Engineer: The surface this nanobody covers is a mostly helical patch, with adjoining loops, on a PIN domain-containing protein from the TACK group.

The target sequence: MALLENDTIFAYLNEYDPNHATAERIFQKLEKGDIQVEISSVSLIEMELIYRSEKMEDKLLKHLAAVAALPNVKYIALTPDVAVASVYLRQTLNLTFFDSHYAATALNLDRTIISFDKAYDKVPGLTRIKPDTI

The starting binder: EVQLVESGGGLVQPGGSLTLSCAASGSIFRIILSAWYRQAPGKKRELVAGISNGGSTNYMDSVKGRFTISRDNAKNSVYLQMNSLRAEDTAVYYCTALASSRDRPGVHLYWGQGTLVTVSS

Predicted structure:
Amino acid sequence: MALLENDTIFAYLNEYDPNHATAERIFQKLEKGDIQVEISSVSLIEMELIYRSEKMEDKLLKHLAAVAALPNVKYIALTPDVAVASVYLRQTLNLTFFDSHYAATALNLDRTIISFDKAYDKVPGLTRIKPDTI
Amino acid sequence: EVQLVESGGGLVQPGGSLTLSCAASGSIFRIILSAWYRQAPGKKRELVAGISNGGSTNYMDSVKGRFTISRDNAKNSVYLQMNSLRAEDTAVYYCTALASSRDRPGVHLYWGQGTLVTVSS
Repeated sequence: MALLENDTIFAYLNEYDPNHATAERIFQKLEKGDIQVEISSVSLIEMELIYRSEKMEDKLLKHLAAVAALPNVKYIALTPDVAVASVYLRQTLNLTFFDSHYAATALNLDRTIISFDKAYDKVPGLTRIKPDTI
Repeated sequence: EVQLVESGGGLVQPGGSLTLSCAASGSIFRIILSAWYRQAPGKKRELVAGISNGGSTNYMDSVKGRFTISRDNAKNSVYLQMNSLRAEDTAVYYCTALASSRDRPGVHLYWGQGTLVTVSS
């Protein structure tokens, strides 16, 4: 069971995203139960912050509720050990704030992450799954 | 509990060299990423150098070209070769590792107790 990164969720929620069709296929499989994924609770916080910064707060409740209603998802709460590891990864690998959290979360699960972002390829012990291969 | 043990610190003259060693205990099973941090009196702790299990390295700007981080996976050990030492390098040096252990699930950050490096006279 892989951790699903927000970049795939955002690609699904925005019909104009160049990766929308790929994300749509993944979410169709998720709805059918052909795959199961994990989502970090931190992903929901990132969504809110991005929606505020992009002046999309009018869509936030609808989109957050849609994500919360997804079937075949296990939500992963942030733990202190994951938070510590995220800071370490950010300092040593120069990951961005949220990327470091998702990498640390996945390392403490099945060590796999679904993402368009090649930045995860530099994280030792983590396997990135390209969304178009699902 | 301390799972990492540093050694090799001491007093050295400017321009001199030291090798720091960091040995992981048997409870640490698999090191994913290691780094050396240092903290001088009155200053914030700072990252000096990092190394992944695949051998990729990074360095802070002020030590690049003077310090070399390396690892020996068979010995579960990490080393910091410090050349052309300056007074500003005086600090307590800490070994760190992001690793799994046999004692608990998951991946955790481990810190050594530190080894003092003094560059003086």

How should I read the comparisons?

Analyst: Both the complexes and the binding outcomes drawn from them are computed, not measured. Each round mutates the best design so far, called the reference. Numbering runs sequentially along each chain, without an antibody scheme.

Engineer: What does T96W do in the binder's CDR3?

Analyst: It comes out far behind in the prediction. T96 rests against target Y88 and hydrogen-bonds to it, whereas the variant has no reliable pose. Tryptophan probably cannot fit there.

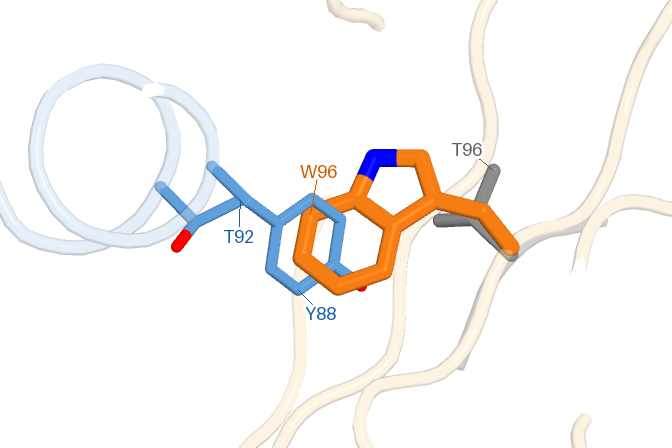
T96W laid onto the reference pose near target Y88 and T92, with the old side chain gray, the new orange and target residues blue. Each close-up shows one of several predicted models, with close polar atoms joined by dashes; only those that persist from model to model count as bonds in the text.

Engineer: And A35Y in CDR1 with V107I in CDR3?

Analyst: Also far behind, with no dependable placement. Binder A35 touches target Y88 and binder V107 touches target L107, and each makes a backbone hydrogen bond. Crowding by tyrosine is plausible, but neither mutation is isolated.

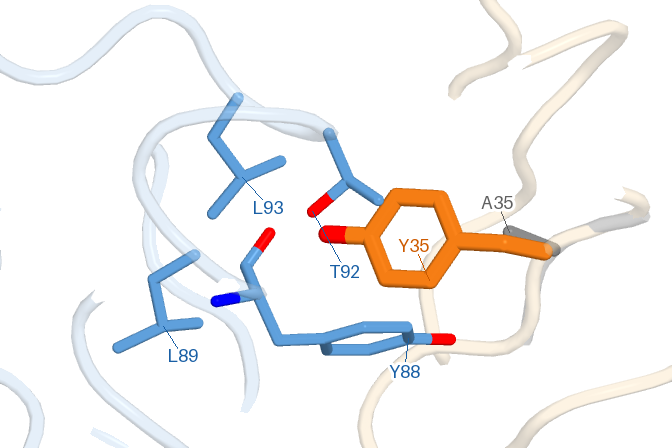
A35Y laid onto the reference pose beside target Y88, L89, T92 and L93.

Engineer: What about L33I in CDR1?

Analyst: That comes out ahead and becomes the reference. Leucine contacts target Y88 and L93; isoleucine keeps both and adds T92 and P124. Branching nearer the backbone seems to suit this space between helix and loop.

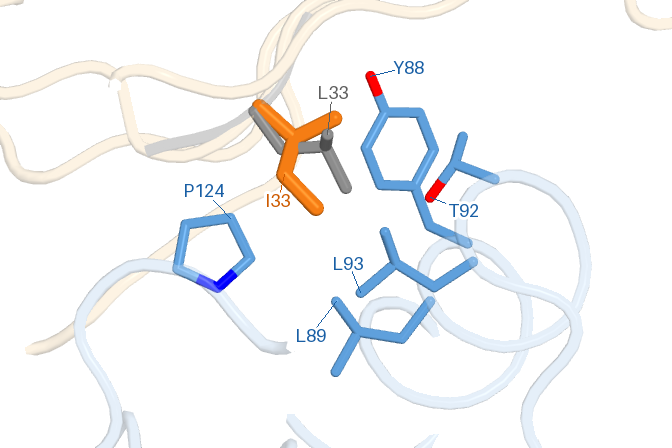
L33I among target Y88, T92, L93 and P124.

Engineer: How do I33R and CDR3's L98Y fare?

Analyst: The prediction puts them far behind, without a trustworthy pose. Binder I33 has largely nonpolar surroundings, and L98 lies against target A85, Y88 and L89. Either a buried charge or an oversized ring could disrupt that fit.

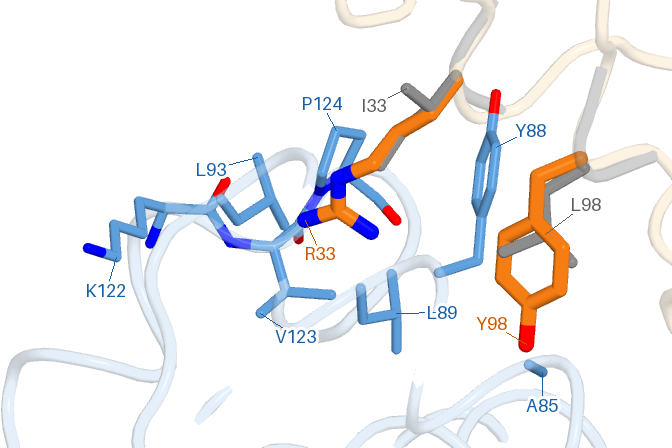
I33R and L98Y laid onto the reference pose near target A85, Y88, L89, L93 and P124.

Engineer: Next, I32L and S34M in CDR1, with S52T in CDR2?

Analyst: This round comes out far ahead, and all three carry forward. Binder L32 keeps isoleucine's contact with target P124 and also reaches L107. M34 only grazes target Y88 and T52 meets P124, as the serines did. Binder L47 and N58 gain contacts with target Q91. Broader nonpolar packing may help, though no single mutation can take the credit.

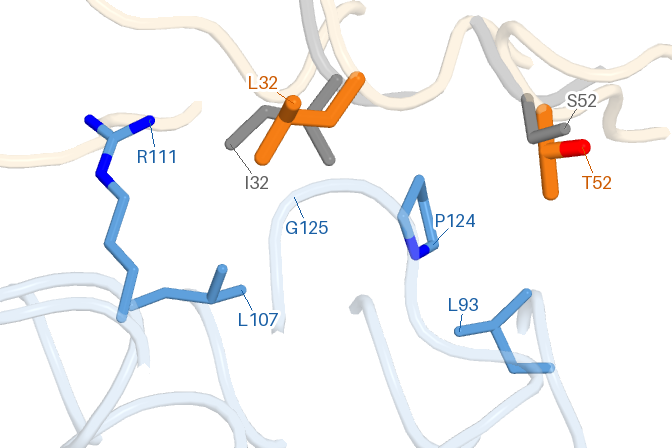
I32L and S52T near target L93, L107 and P124.

Engineer: What happens with T52N and V107L?

Analyst: They fall far behind. Binder residue 52 still meets target P124, while binder residue 107 retains its packing against target L107 and its backbone hydrogen bond to N108. These contacts don't explain the drop.

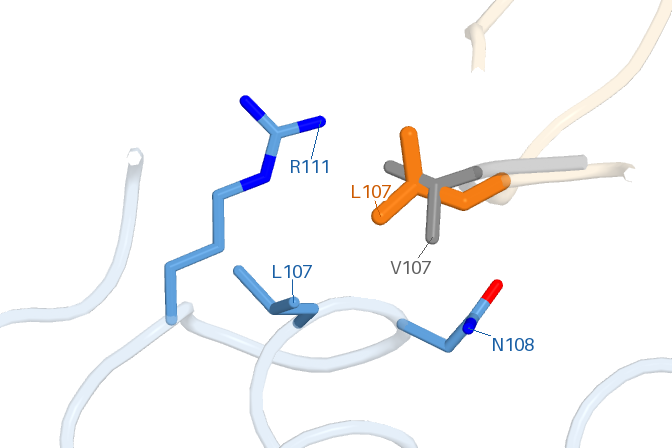
V107L beside target L107, N108 and R111.

Engineer: And L32S alone?

Analyst: It lands far behind in the prediction. Leucine spans target L107 and P124, but serine merely brushes P124. A small polar side chain probably leaves this nonpolar patch uncovered.

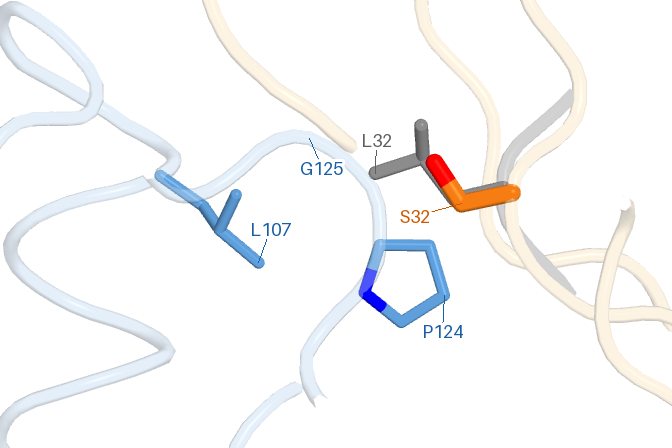
L32S near target L107, P124 and G125.

Engineer: How about N58R in CDR2?

Analyst: It comes out about level, so N58 stays. Asparagine hydrogen-bonds to the target backbone at Q91 and T92. Arginine keeps the Q91 bond and exchanges the other for contact with target N94, apparently an even trade.

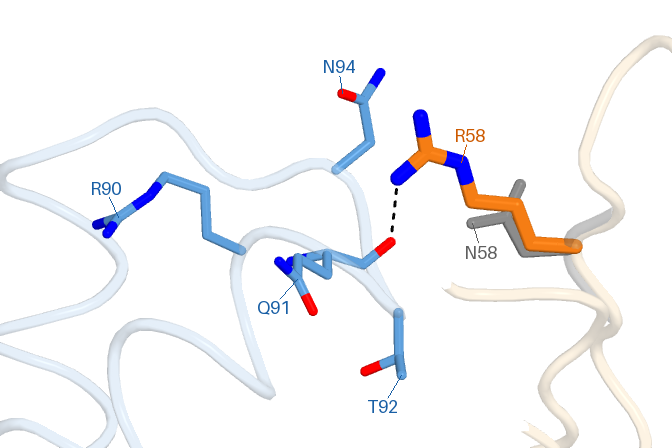
N58R beside target Q91, T92 and N94.

Engineer: What if A35Q accompanies N58R?

Analyst: That pair drops far behind, and no convincing pose emerges. Since N58R alone is level, suspicion falls on A35Q. Alanine sits directly against target Y88, probably leaving no room for glutamine or the earlier tyrosine.

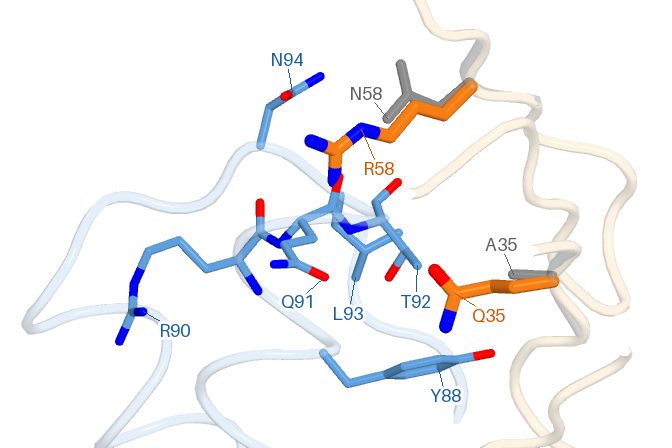
A35Q and N58R laid onto the reference pose near target Y88, Q91, T92 and N94.

Engineer: Where do R30E and L32Y, both in CDR1, land?

Analyst: Ahead in the prediction, making a new reference. Binder R30 holds a positive charge near target R111; glutamate removes that likely repulsion, though it makes no stable contact. Y32 gives up target L107, keeps P124, adds G125 and hydrogen-bonds to R111. Either mutation could supply the gain.

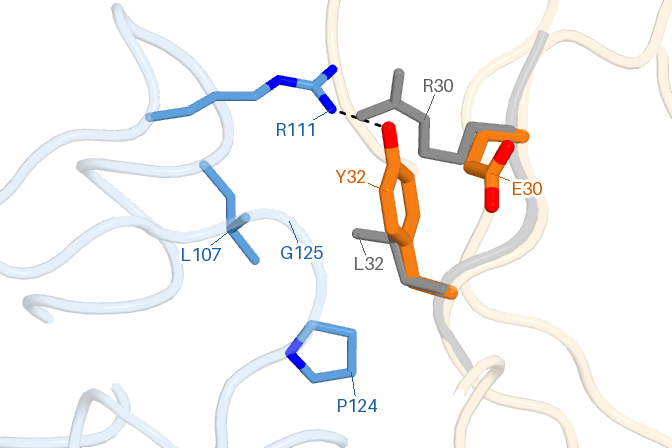
R30E and L32Y near target L107, R111, P124 and G125.

Engineer: And I33F with A97I in CDR3?

Analyst: The variant comes out far behind, its placement uncertain. Binder I33 fits among target Y88, T92, L93 and P124, while A97 only skims Y88. Both mutations add bulk, so either might overfill this region.

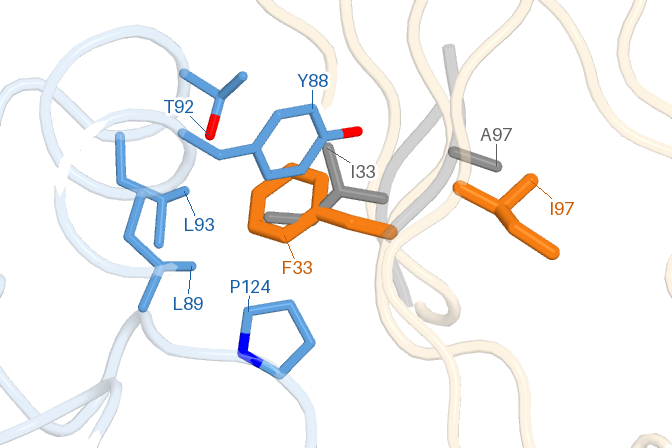
I33F and A97I laid onto the reference pose near target Y88, T92, L93 and P124.

Engineer: What about Y32L with N53D in CDR2?

Analyst: This round moves ahead, and both mutations are kept. Leucine loses tyrosine's contacts with target R111 and G125 but recovers L107 alongside P124. Binder residue 53 hardly meets the target either way. Binder E30 now forms a salt bridge with target R111, so removing tyrosine may let those charges pair.

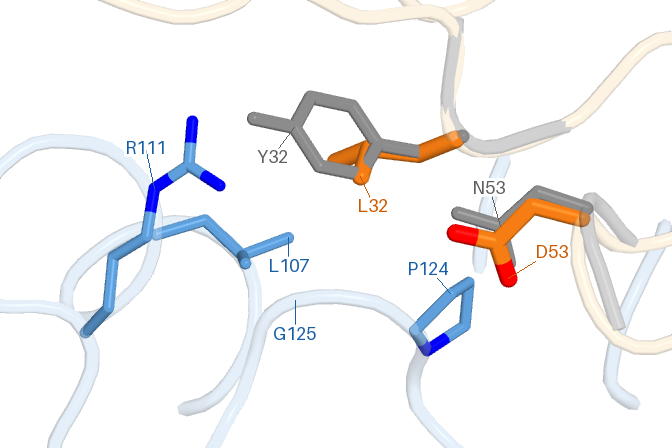
Y32L and N53D near target L107, R111, P124 and G125.

Engineer: Then D53N with R102Y in CDR3?

Analyst: The prediction is essentially unchanged, and the reference stands. Binder residue 53 still just grazes target P124, and neither side chain at 102 holds a contact. This suggests the previous gain owes more to Y32L than to aspartate.

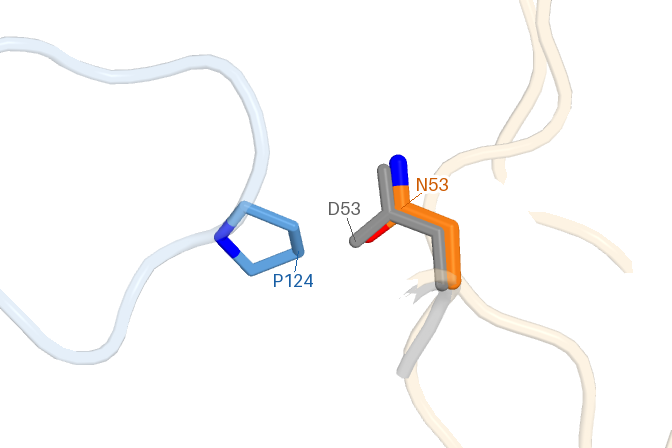
D53N beside target P124.

Engineer: How does V107L do by itself?

Analyst: It finishes about even, so valine stays. Both side chains lie against target L107 with the backbone bond to N108 intact, and binder N58 adds a hydrogen bond to target N94. That points to T52N as the earlier liability, although the reference has since changed.

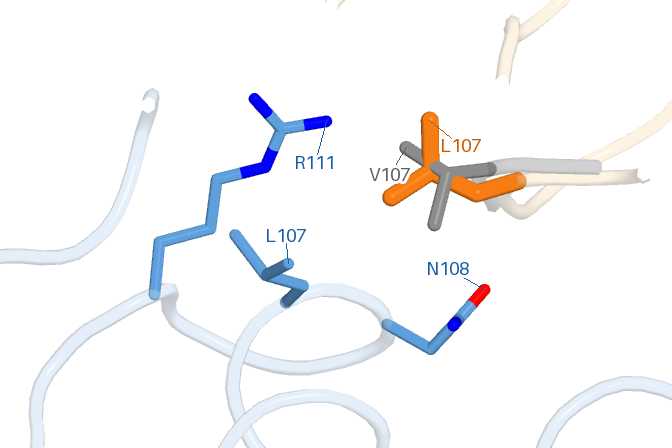
V107L with target L107, N108 and R111.

Engineer: What follows from E30Q, L32I and CDR3's G106R?

Analyst: Together they come out far behind. The salt bridge to target R111 becomes a hydrogen bond, I32 retains target L107 and P124, and binder residue 106 stays marginal at target N108. Binder R104 gains a salt bridge to target D81, but H108 loses its packing there, and I33 loses target P124. Those losses may outweigh the gain, with no single mutation clearly responsible.

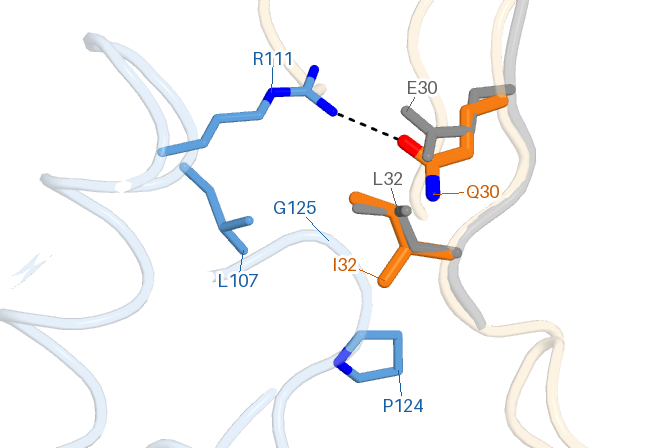
E30Q and L32I near target L107, R111 and P124.

Engineer: And E30R, I33L and D53S together?

Analyst: They trail far behind in the prediction. Binder R30 replaces the salt bridge with a like charge beside target R111, and L33 loses target L93 and P124. Residue 53 remains peripheral. Repulsion and poorer packing would both agree with earlier rounds.

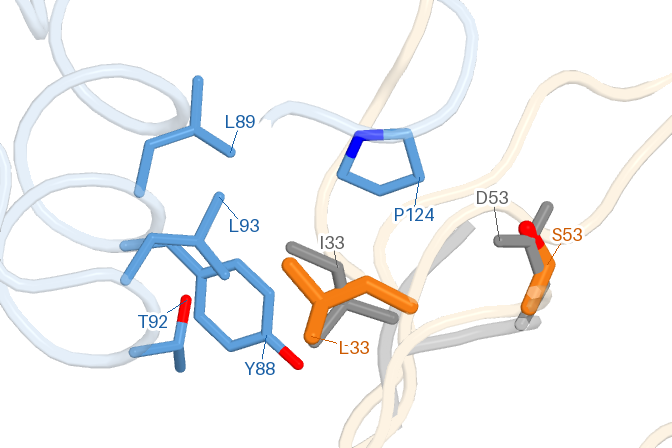
I33L and D53S near target Y88, T92, L93 and P124.

Engineer: What about L32I with A97K?

Analyst: That variant comes out far behind. I32 keeps target L107 and P124, and K97, like alanine, scarcely reaches target Y88. Elsewhere, binder S100 and G106 gain hydrogen bonds, but R102 approaches the like-charged target R111, N58 loses its bond to target Q91, and H108 stops packing against target D81. An unfavorable CDR3 rearrangement is possible, though its cause isn't isolated.

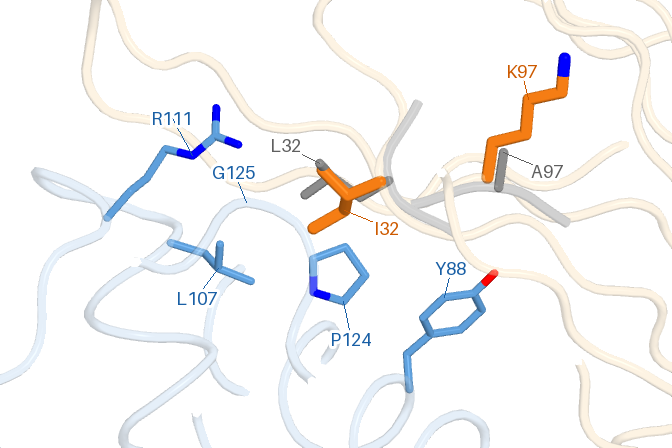
L32I and A97K near target Y88, L107, R111 and P124.

Engineer: Which design is best overall?

Analyst: The reference from the Y32L and N53D round, which is predicted to be far ahead of the start. It carries R30E, I32L, L33I, S34M, S52T and N53D, and its modelled interface is confident.

Its sequence: EVQLVESGGGLVQPGGSLTLSCAASGSIFEILIMAWYRQAPGKKRELVAGITDGGSTNYMDSVKGRFTISRDNAKNSVYLQMNSLRAEDTAVYYCTALASSRDRPGVHLYWGQGTLVTVSS

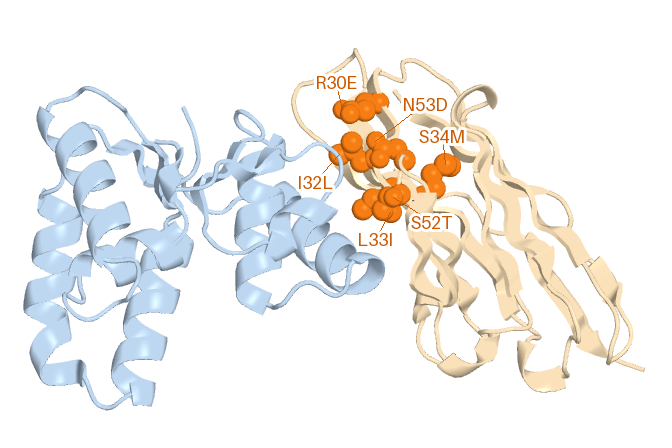
The whole final complex, target pale blue and binder pale orange, with side chains that differ from the start as orange spheres.

Engineer: So what does this target want from a binder?

Analyst: The predictions favor a close fit around target Y88, built from binder I33, a small A35, a hydrogen-bonding T96, and nonpolar L98 and L109. Binder Y37, L47 and N58 cover target Q91 and T92, while V107 and H108 meet target L107, N108 and D81.

Toward the target's loops, they favor leucine at binder position 32 to span target L107 and P124, threonine at 52 against P124, and glutamate at 30 to pair with target R111. Binder positions 53, 58, 102 and 107 appear to tolerate some change. The predictions argue against arginine at 30, serine at 32, probably asparagine at 52, and added bulk or buried charge around target Y88.